# A nanobody against a Bacillus DnaD domain-containing protein

The site on this DnaD domain-containing protein from Bacillus poses a mixed chemical problem. Its largely helical surface presents phenylalanines, a tyrosine and a methionine among several glutamates, so a binder has to cover nonpolar side chains while leaving nearby carboxylates with water or a polar partner.

Target sequence: MEKLEEYICTLSSKGFKLGEEAIGFIYFGKEMTSAPDWIANIAIECTLKAQRRFDGGFYVSLLETLMNNKVSSRKEAYYLMKEYGIQVS

Starting nanobody (VHH) sequence: DVQLVESGGGLVQPGGSLRLSCAASGFTSSIDYMGWFRQAPGKEREFIGSIEVGSGKTFYAVSEKGRFTISRDNSKNTLYLQMNSLRPEDTAVYYCAAAIRTGPWSYEGYWGQGTLVTVSS

Structure prediction before any mutation:
Amino acid sequence: MEKLEEYICTLSSKGFKLGEEAIGFIYFGKEMTSAPDWIANIAIECTLKAQRRFDGGFYVSLLETLMNNKVSSRKEAYYLMKEYGIQVS
Amino acid sequence: DVQLVESGGGLVQPGGSLRLSCAASGFTSSIDYMGWFRQAPGKEREFIGSIEVGSGKTFYAVSEKGRFTISRDNSKNTLYLQMNSLRPEDTAVYYCAAAIRTGPWSYEGYWGQGTLVTVSS
């Protein structure tokens, strides 16, 4: 699984440069929800796809949804996001 | 001793308002983020909103849009949650949270003990 730091760097290399405020909030949300990196990565991806920008409240809500439903795989996580109306590739 | 102490909880009637406070003390490093969570009986803890201390920028959960306002008094190192139009579903223990940056990619989180808000007629 890609580490959160690596994923943020990957986004930057693809032209999706998150500002310091967004990066700080990403780690804050992860810490407070006890989410593993791979769940945080999915929450970030889905936030950017749904909002076309980083929205911290949306991100944390996705983190909580994923953690509360105890998803155990990327497939299960994307299925859950589709149920919430979030388009994923 | 590092402490986050919530206060202002209590019994309030539906439609009422309440302001919660969270006093931070004993921190030797600057707090980077503060926020509010709540846990209703039999439910998991949920995010309400947060503030980035340096900028004052706030972030809210979508479900709490329009009824709750987060603010902070820098001179007193105190976080506030203004709750309006309260409903019985808002009954919960409300927790203050703080996070301090401990490295380029790491934060350490702190929690208060909680303050009970009961919304009932």

All structures and outcomes here are computed predictions, and none has been tested experimentally. Numbering is sequential along each chain, not by an antibody scheme. Every change is in the binder, and each variant is compared with the parent sequence, the best design up to that point.

## CDR2 and CDR3 beside the target's glutamates

Glu52Asn + Glu108Ile is predicted to leave the stability of the complex about the same. In CDR2, Asn52 replaces a like-charge approach to target Glu21 with a hydrogen bond. Binder Ser55 also bonds to that glutamate, but binder Lys57 loses its salt bridge to it, so gains and losses may cancel. Position 108 in CDR3 only grazes target Glu31 either way. Neither change is kept.

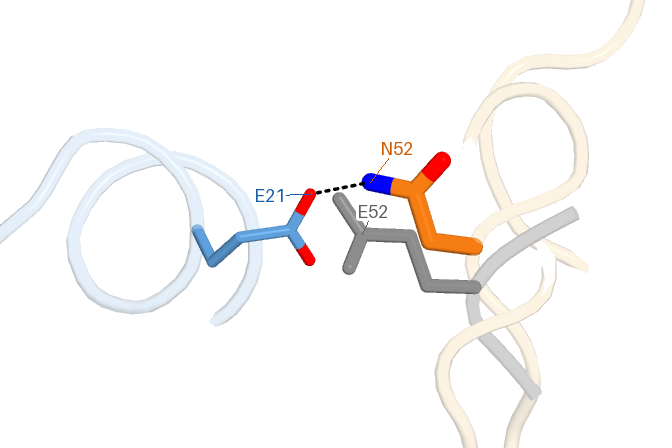
Glu52Asn beside target Glu21, with the old side chain in gray, the new one in orange and target residues in blue. Dashes in these pictures mark polar contacts in a single prediction; the discussion ignores those that don't recur across predictions.

Trp105His + Glu108Lys, both in CDR3, is predicted to stabilize the complex. His105 keeps tryptophan's hydrogen bond to target Glu5 and its contact with target Tyr27, though it packs less against Glu5. Lys108 stays at the margin of target Glu31, which binder Tyr107 now rests against. Reversing a negative charge near a glutamate plausibly helps, but the effects of the two changes cannot be separated. Both enter the parent sequence.

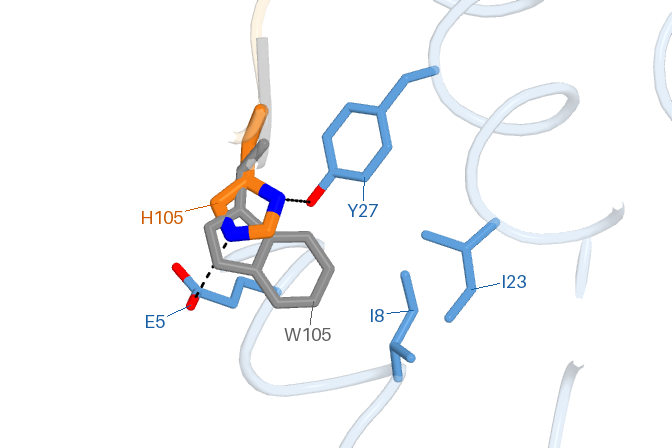
Trp105His with target Glu5, Ile8, Ile23 and Tyr27.

Ala99Gly + Tyr107Arg is also predicted to stabilize the complex. Gly99 gives up most of alanine's contact with target Phe28, while Arg107 lies against target Tyr27 and Glu31 as tyrosine did. Binder Tyr33 gains a hydrogen bond to the backbone of target Glu21, and framework contacts with target Gly57 and Glu64 lapse. A cation may suit the aromatic and acidic neighbors of position 107, although neither change is tested alone. Both are carried forward.

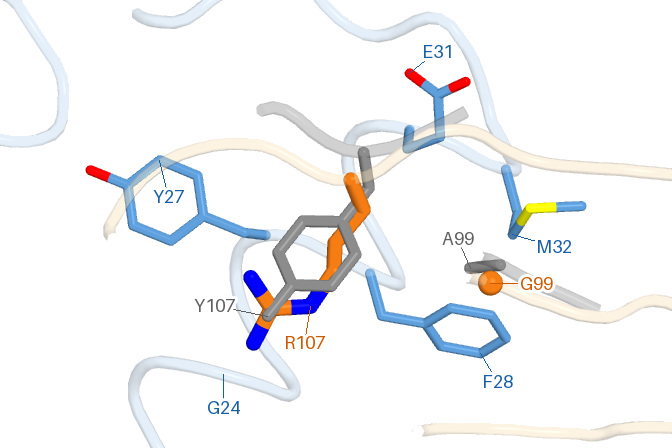
Tyr107Arg and Ala99Gly with target Tyr27, Phe28, Glu31 and Met32.

## The loops along the aromatic helix

With Tyr33Gly + Arg107Lys, the prediction is strong destabilization, and the binder can no longer be placed reliably. In the parent sequence, CDR1 Tyr33 covers target Gly24, Phe25 and Phe28, and Arg107 meets target Tyr27 and Glu31. Lysine preserves the charge, so stripping the side chain from position 33 seems the likelier cause.

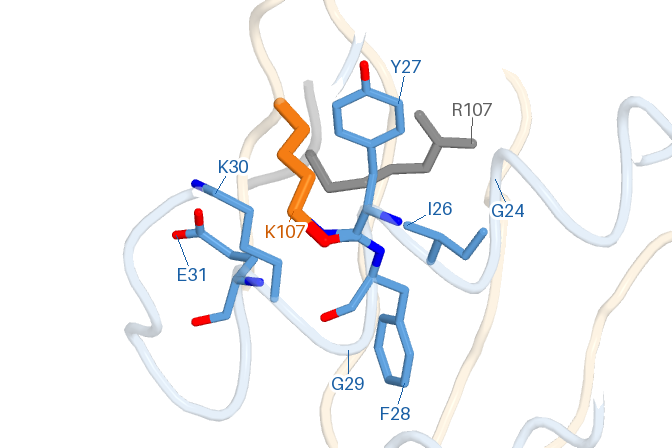
Arg107Lys with target Gly24, Tyr27, Phe28, Glu31 and their neighbors.

Gly109Ser is predicted to destabilize the complex greatly, leaving no dependable bound arrangement. The backbone of Gly109, in CDR3, hydrogen-bonds to target Glu31. Glycine allows conformations and close approaches that other residues resist, and this bond may depend on one of them.

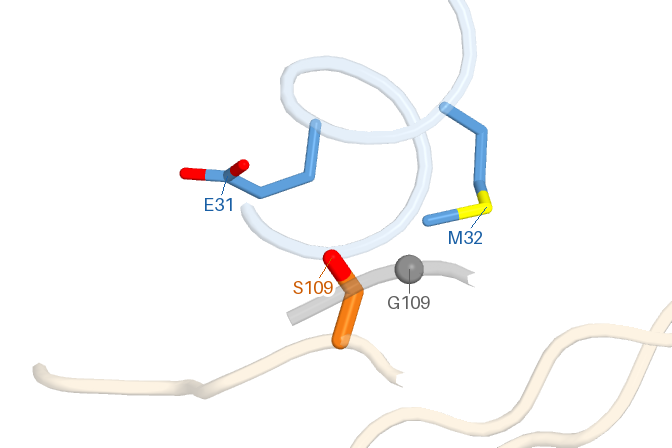
Gly109Ser near target Glu31 and Met32.

For Phe59Pro + Gly99Ile, the predicted destabilization is large, and the binding geometry becomes uncertain. Phe59 in CDR2 had rested on target Phe25 and Gly56. Proline removes that ring and a backbone hydrogen-bond donor, while isoleucine may crowd the space between Gly99 and target Phe28. Either could be responsible.

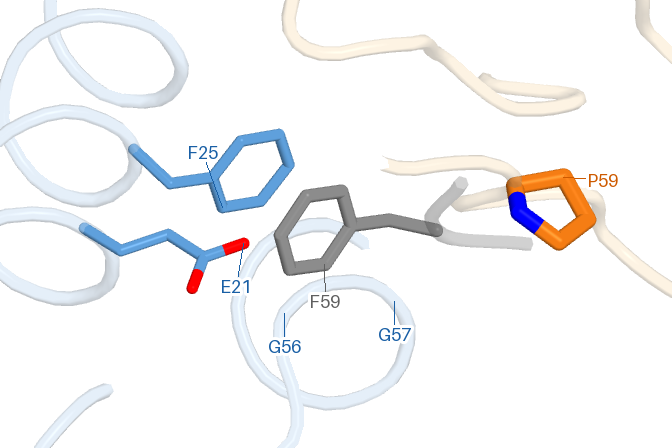
Phe59Pro, overlaid on the parent's pose, with target Glu21, Phe25, Gly56 and Gly57.

Ala97Met + Arg107His is predicted to destabilize the complex severely, with no trustworthy structure to inspect. Ala97, at the base of CDR3, only brushes target Met32 and may lack room for a long side chain. Histidine offers target Tyr27 and Glu31 less reach than arginine and usually no charge.

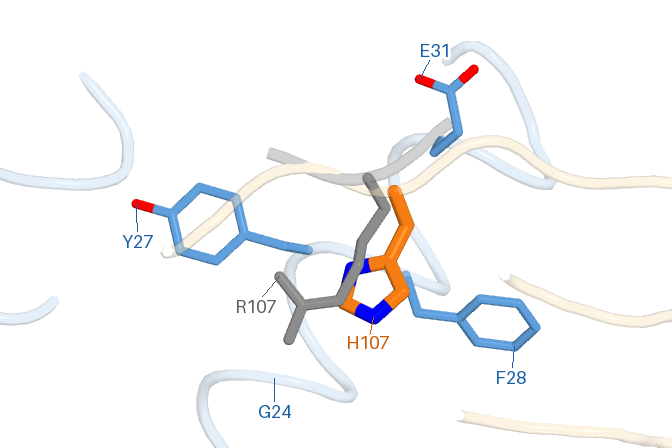
Arg107His with target Gly24, Tyr27, Phe28 and Glu31.

Ser55Asn + Ala98Pro is expected to destabilize the complex strongly, and again no clear binding mode emerges. Contacts explain little, since Ser55 only skims target Glu21 and Ala98 scarcely reaches target Phe28 and Met32. Proline might distort the backbone leading into CDR3.

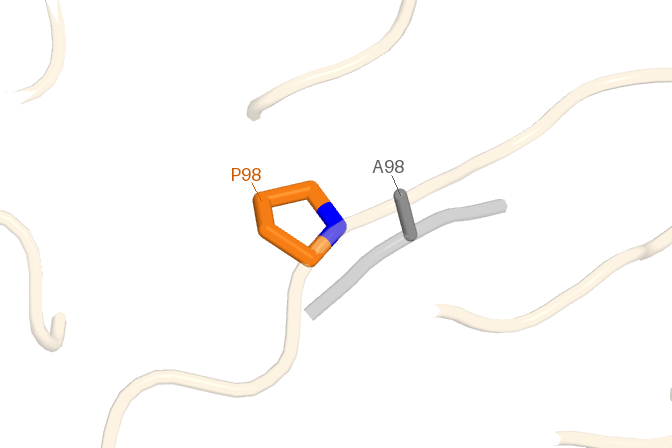
Ala98Pro, with no target residue near enough to be drawn.

Lys108Arg leaves predicted stability essentially unchanged. Both side chains are positive and make only marginal contact with target Glu31, so their exact shape appears unimportant. The parent sequence remains the one formed by Ala99Gly + Tyr107Arg.

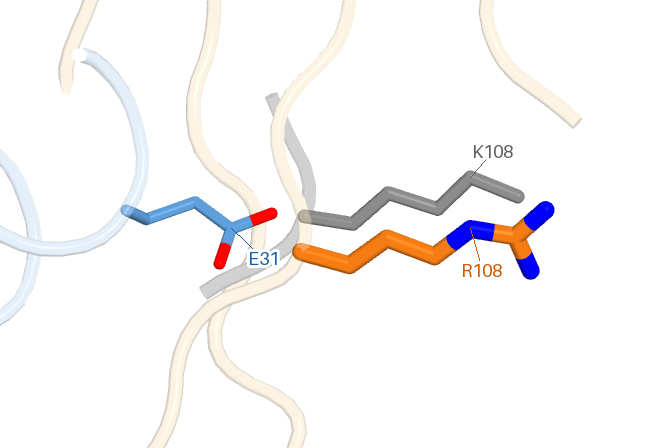
Lys108Arg beside target Glu31.

## Around target Phe25 and Phe28

Tyr33Val is predicted to stabilize the complex greatly. Valine keeps the CDR1 contacts with target Phe25 and Phe28, while giving up tyrosine's contact with Gly24 and its hydrogen bonds to the target backbone at Glu21 and Phe25. Binder Phe59 now reaches target Asp55, and at target Glu21 a hydrogen bond from binder Ser55 replaces the salt bridge from binder Lys57. A compact nonpolar side chain may let the neighboring loop settle more favorably, outweighing the lost bonds. Val33 joins the parent sequence.

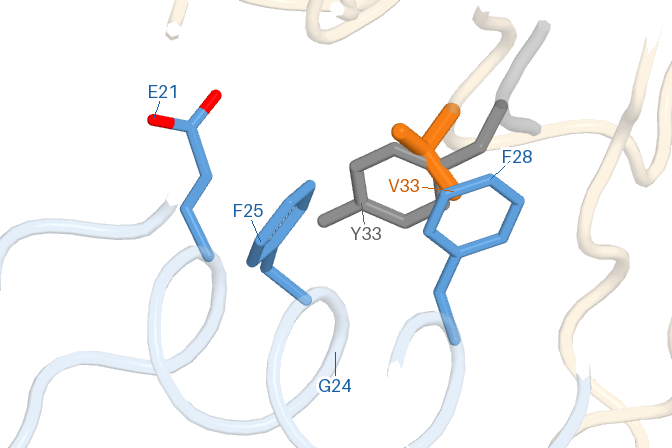
Tyr33Val with target Glu21, Gly24, Phe25 and Phe28.

Ser50Met + Arg107Ala is predicted to destabilize the complex markedly. Ser50 in CDR2 contacts target Phe25, and methionine extends to Phe28 as well. Ala107 keeps target Tyr27 and adds Phe28, but carries no charge. The framework gains contacts with target Ser61 and Glu64, while binder Phe37 leaves target Met32 and binder Ser55 loses its bond to target Glu21. This pattern suggests that the binder has shifted to a poorer fit.

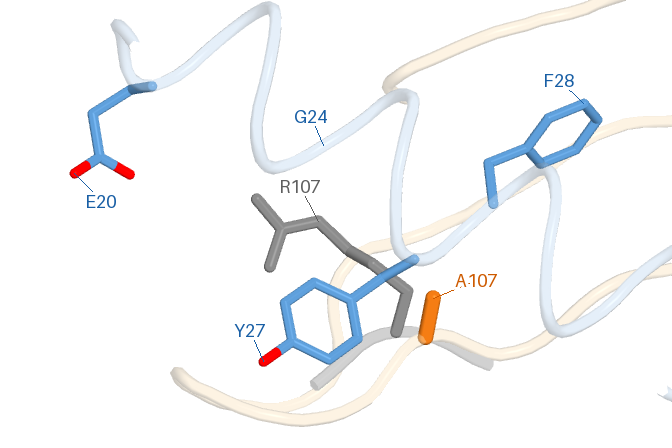
Arg107Ala with target Glu20, Gly24, Tyr27 and Phe28.

Ser50Tyr + Pro104Met brings a large predicted destabilization and no reliable placement of the binder. Tyrosine may be too bulky for serine's place beside target Phe25. Pro104 hardly meets target Ile23, but replacing it could loosen CDR3.

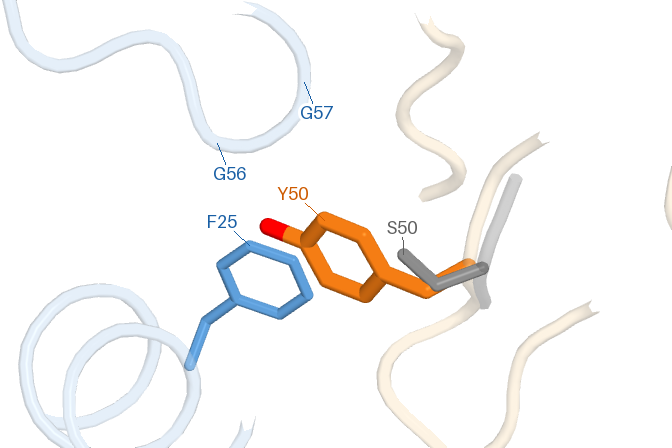
Ser50Tyr with target Phe25, Gly56 and Gly57.

Phe59Met + His105Lys is predicted to destabilize the complex sharply. Met59 holds target Phe25 and Gly56 but loses Asp55. Lys105 gains a salt bridge with target Glu5 and still lies against target Tyr27, though the backbone hydrogen bond that His105 now makes to that tyrosine disappears. Flexible chains may fit less precisely than the rings they replace, and the new ion pair does not rescue the variant.

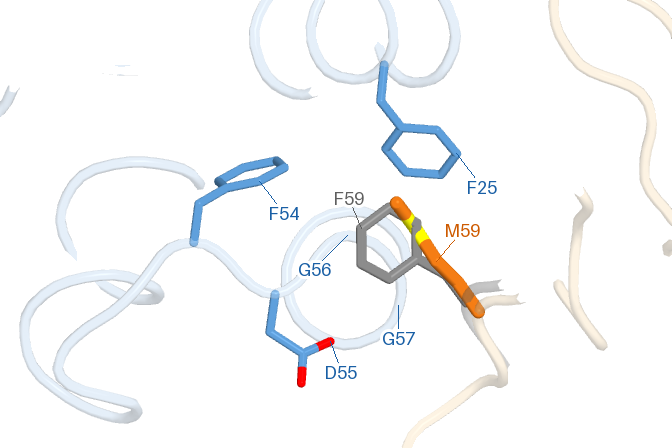
Phe59Met with target Phe25, Phe54, Asp55, Gly56 and Gly57.

On its own, Ser50Ile is predicted to destabilize the complex strongly. Isoleucine adds target Phe28 to serine's contact with Phe25, and binder Phe47 and Glu52 gain packing against target Glu64 and Phe25, respectively. However, binder Ser55 loses its hydrogen bond to target Glu21. Extra bulk at position 50 may disturb the seating of CDR2, even though nonpolar chemistry seems a natural match for phenylalanines.

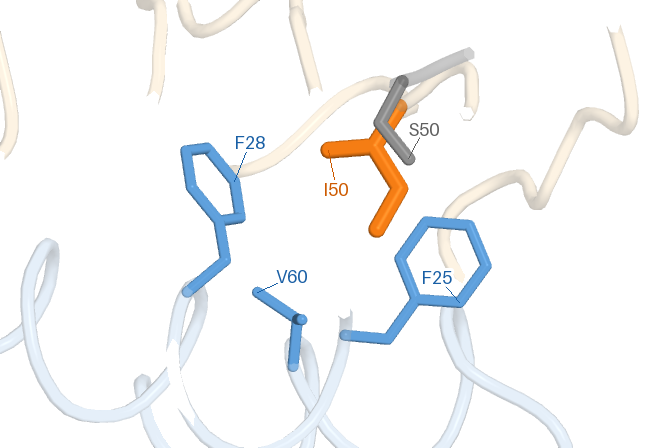
Ser50Ile with target Phe25, Phe28 and Val60.

With Val33Tyr + His105Pro, the complex is predicted to be greatly destabilized. Tyr33 recovers its hydrogen bonds to the target backbone, and binder Phe59 loses target Asp55. Pro105 still touches target Tyr27 but forfeits both the backbone bond to it and the contact with target Glu5. The earlier single change at position 33 suggests that tyrosine carries part of the cost, and proline may add to it.

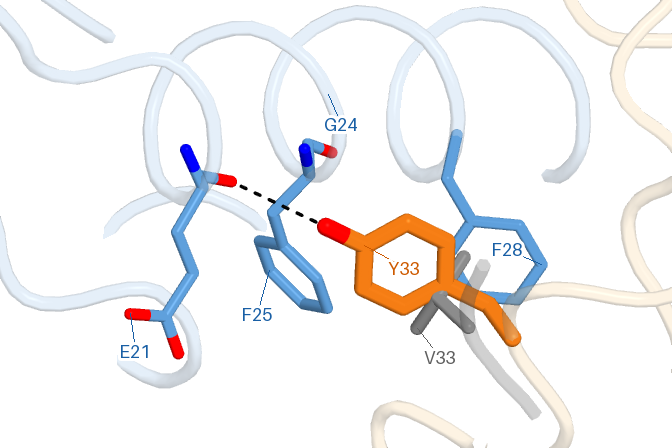
Val33Tyr with target Glu21, Gly24, Phe25 and Phe28.

Ser50Val + Ser106Leu is expected to destabilize the complex substantially. Val50 touches target Phe28 as well as Phe25. In CDR3, Leu106 makes no lasting contact where serine had grazed target Tyr27, and binder His105 slips away from target Glu5. The result fits a preference for serine at position 50, though the leucine may contribute. The parent sequence is still the one formed by Tyr33Val.

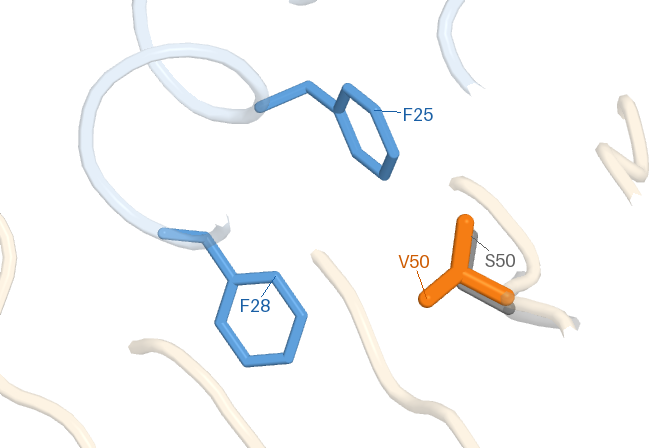
Ser50Val with target Phe25 and Phe28.

## CDR3 at target Glu5 and Tyr27

His105Phe is predicted to destabilize the complex. Phenylalanine keeps the contacts with target Glu5 and Tyr27 and adds Ile8 and Ile23, but the backbone hydrogen bond to Tyr27 is lost. The wider nonpolar contact apparently fails to compensate, perhaps because the ring offers the nearby carboxylate no polar partner.

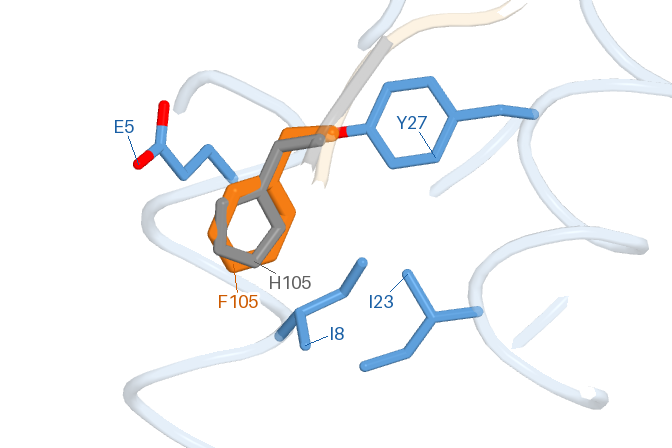
His105Phe with target Glu5, Ile8, Ile23 and Tyr27.

For His105Leu, the prediction is a large destabilization. Leucine retains the contacts with target Glu5 and Tyr27, including the backbone bond, and adds target Ile23, so lost contacts do not explain the result. Together with the phenylalanine variant, it suggests that both ring shape and polarity matter here. His105 stays.

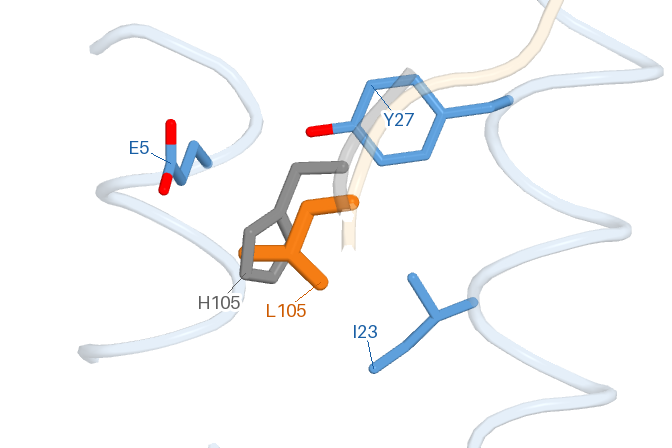
His105Leu with target Glu5, Ile23 and Tyr27.

## The whole interface

The best design overall carries Tyr33Val + Ala99Gly + Trp105His + Tyr107Arg + Glu108Lys. Its complex is predicted to be far more stable than that of the starting design, and its interface is modelled with confidence.

Final sequence: DVQLVESGGGLVQPGGSLRLSCAASGFTSSIDVMGWFRQAPGKEREFIGSIEVGSGKTFYAVSEKGRFTISRDNSKNTLYLQMNSLRPEDTAVYYCAAGIRTGPHSRKGYWGQGTLVTVSS

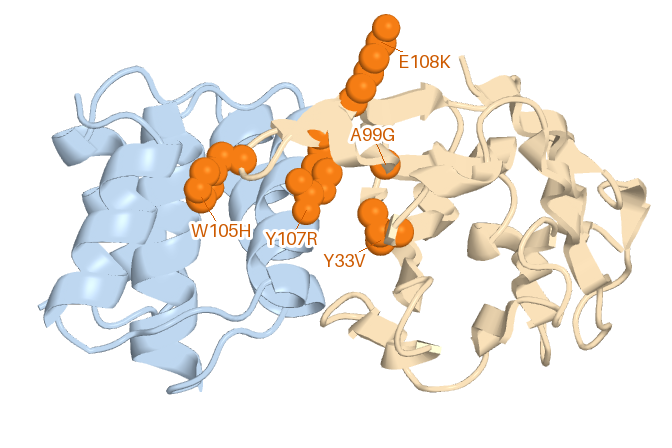
The whole final complex, with the target in pale blue, the binder in pale orange and side chains that differ from the start as orange spheres.

The predictions favor compact binder residues over target Phe25 and Phe28: nonpolar Val33, with small Ser50 and Ala97 alongside. Aromatic Phe59 spans target Phe25, Asp55 and Gly56, and the hydroxyl-bearing Ser55 partners target Glu21. The framework also contributes, although its residues are never varied here: Phe37 and Trp111 cover target Met32, and Phe47 meets target Gly57, Val60 and Glu64.

In CDR3, the predictions favor the polar ring of His105 beside target Glu5 and Tyr27, and glycine at position 109. Positive side chains at 107 and 108 and glycine at 99 also belong to the favored design, with the caveat that each arrives as one of a pair of changes.

The same predictions argue against enlarging position 50, placing a purely nonpolar residue at 105, or keeping tyrosine at 33. Paired changes also caution against glycine at 33 and against proline at 59, 98 or 105. On this surface, an added contact or hydrogen bond is a poor guide to predicted stability unless the side chain also suits the size and polarity of its surroundings.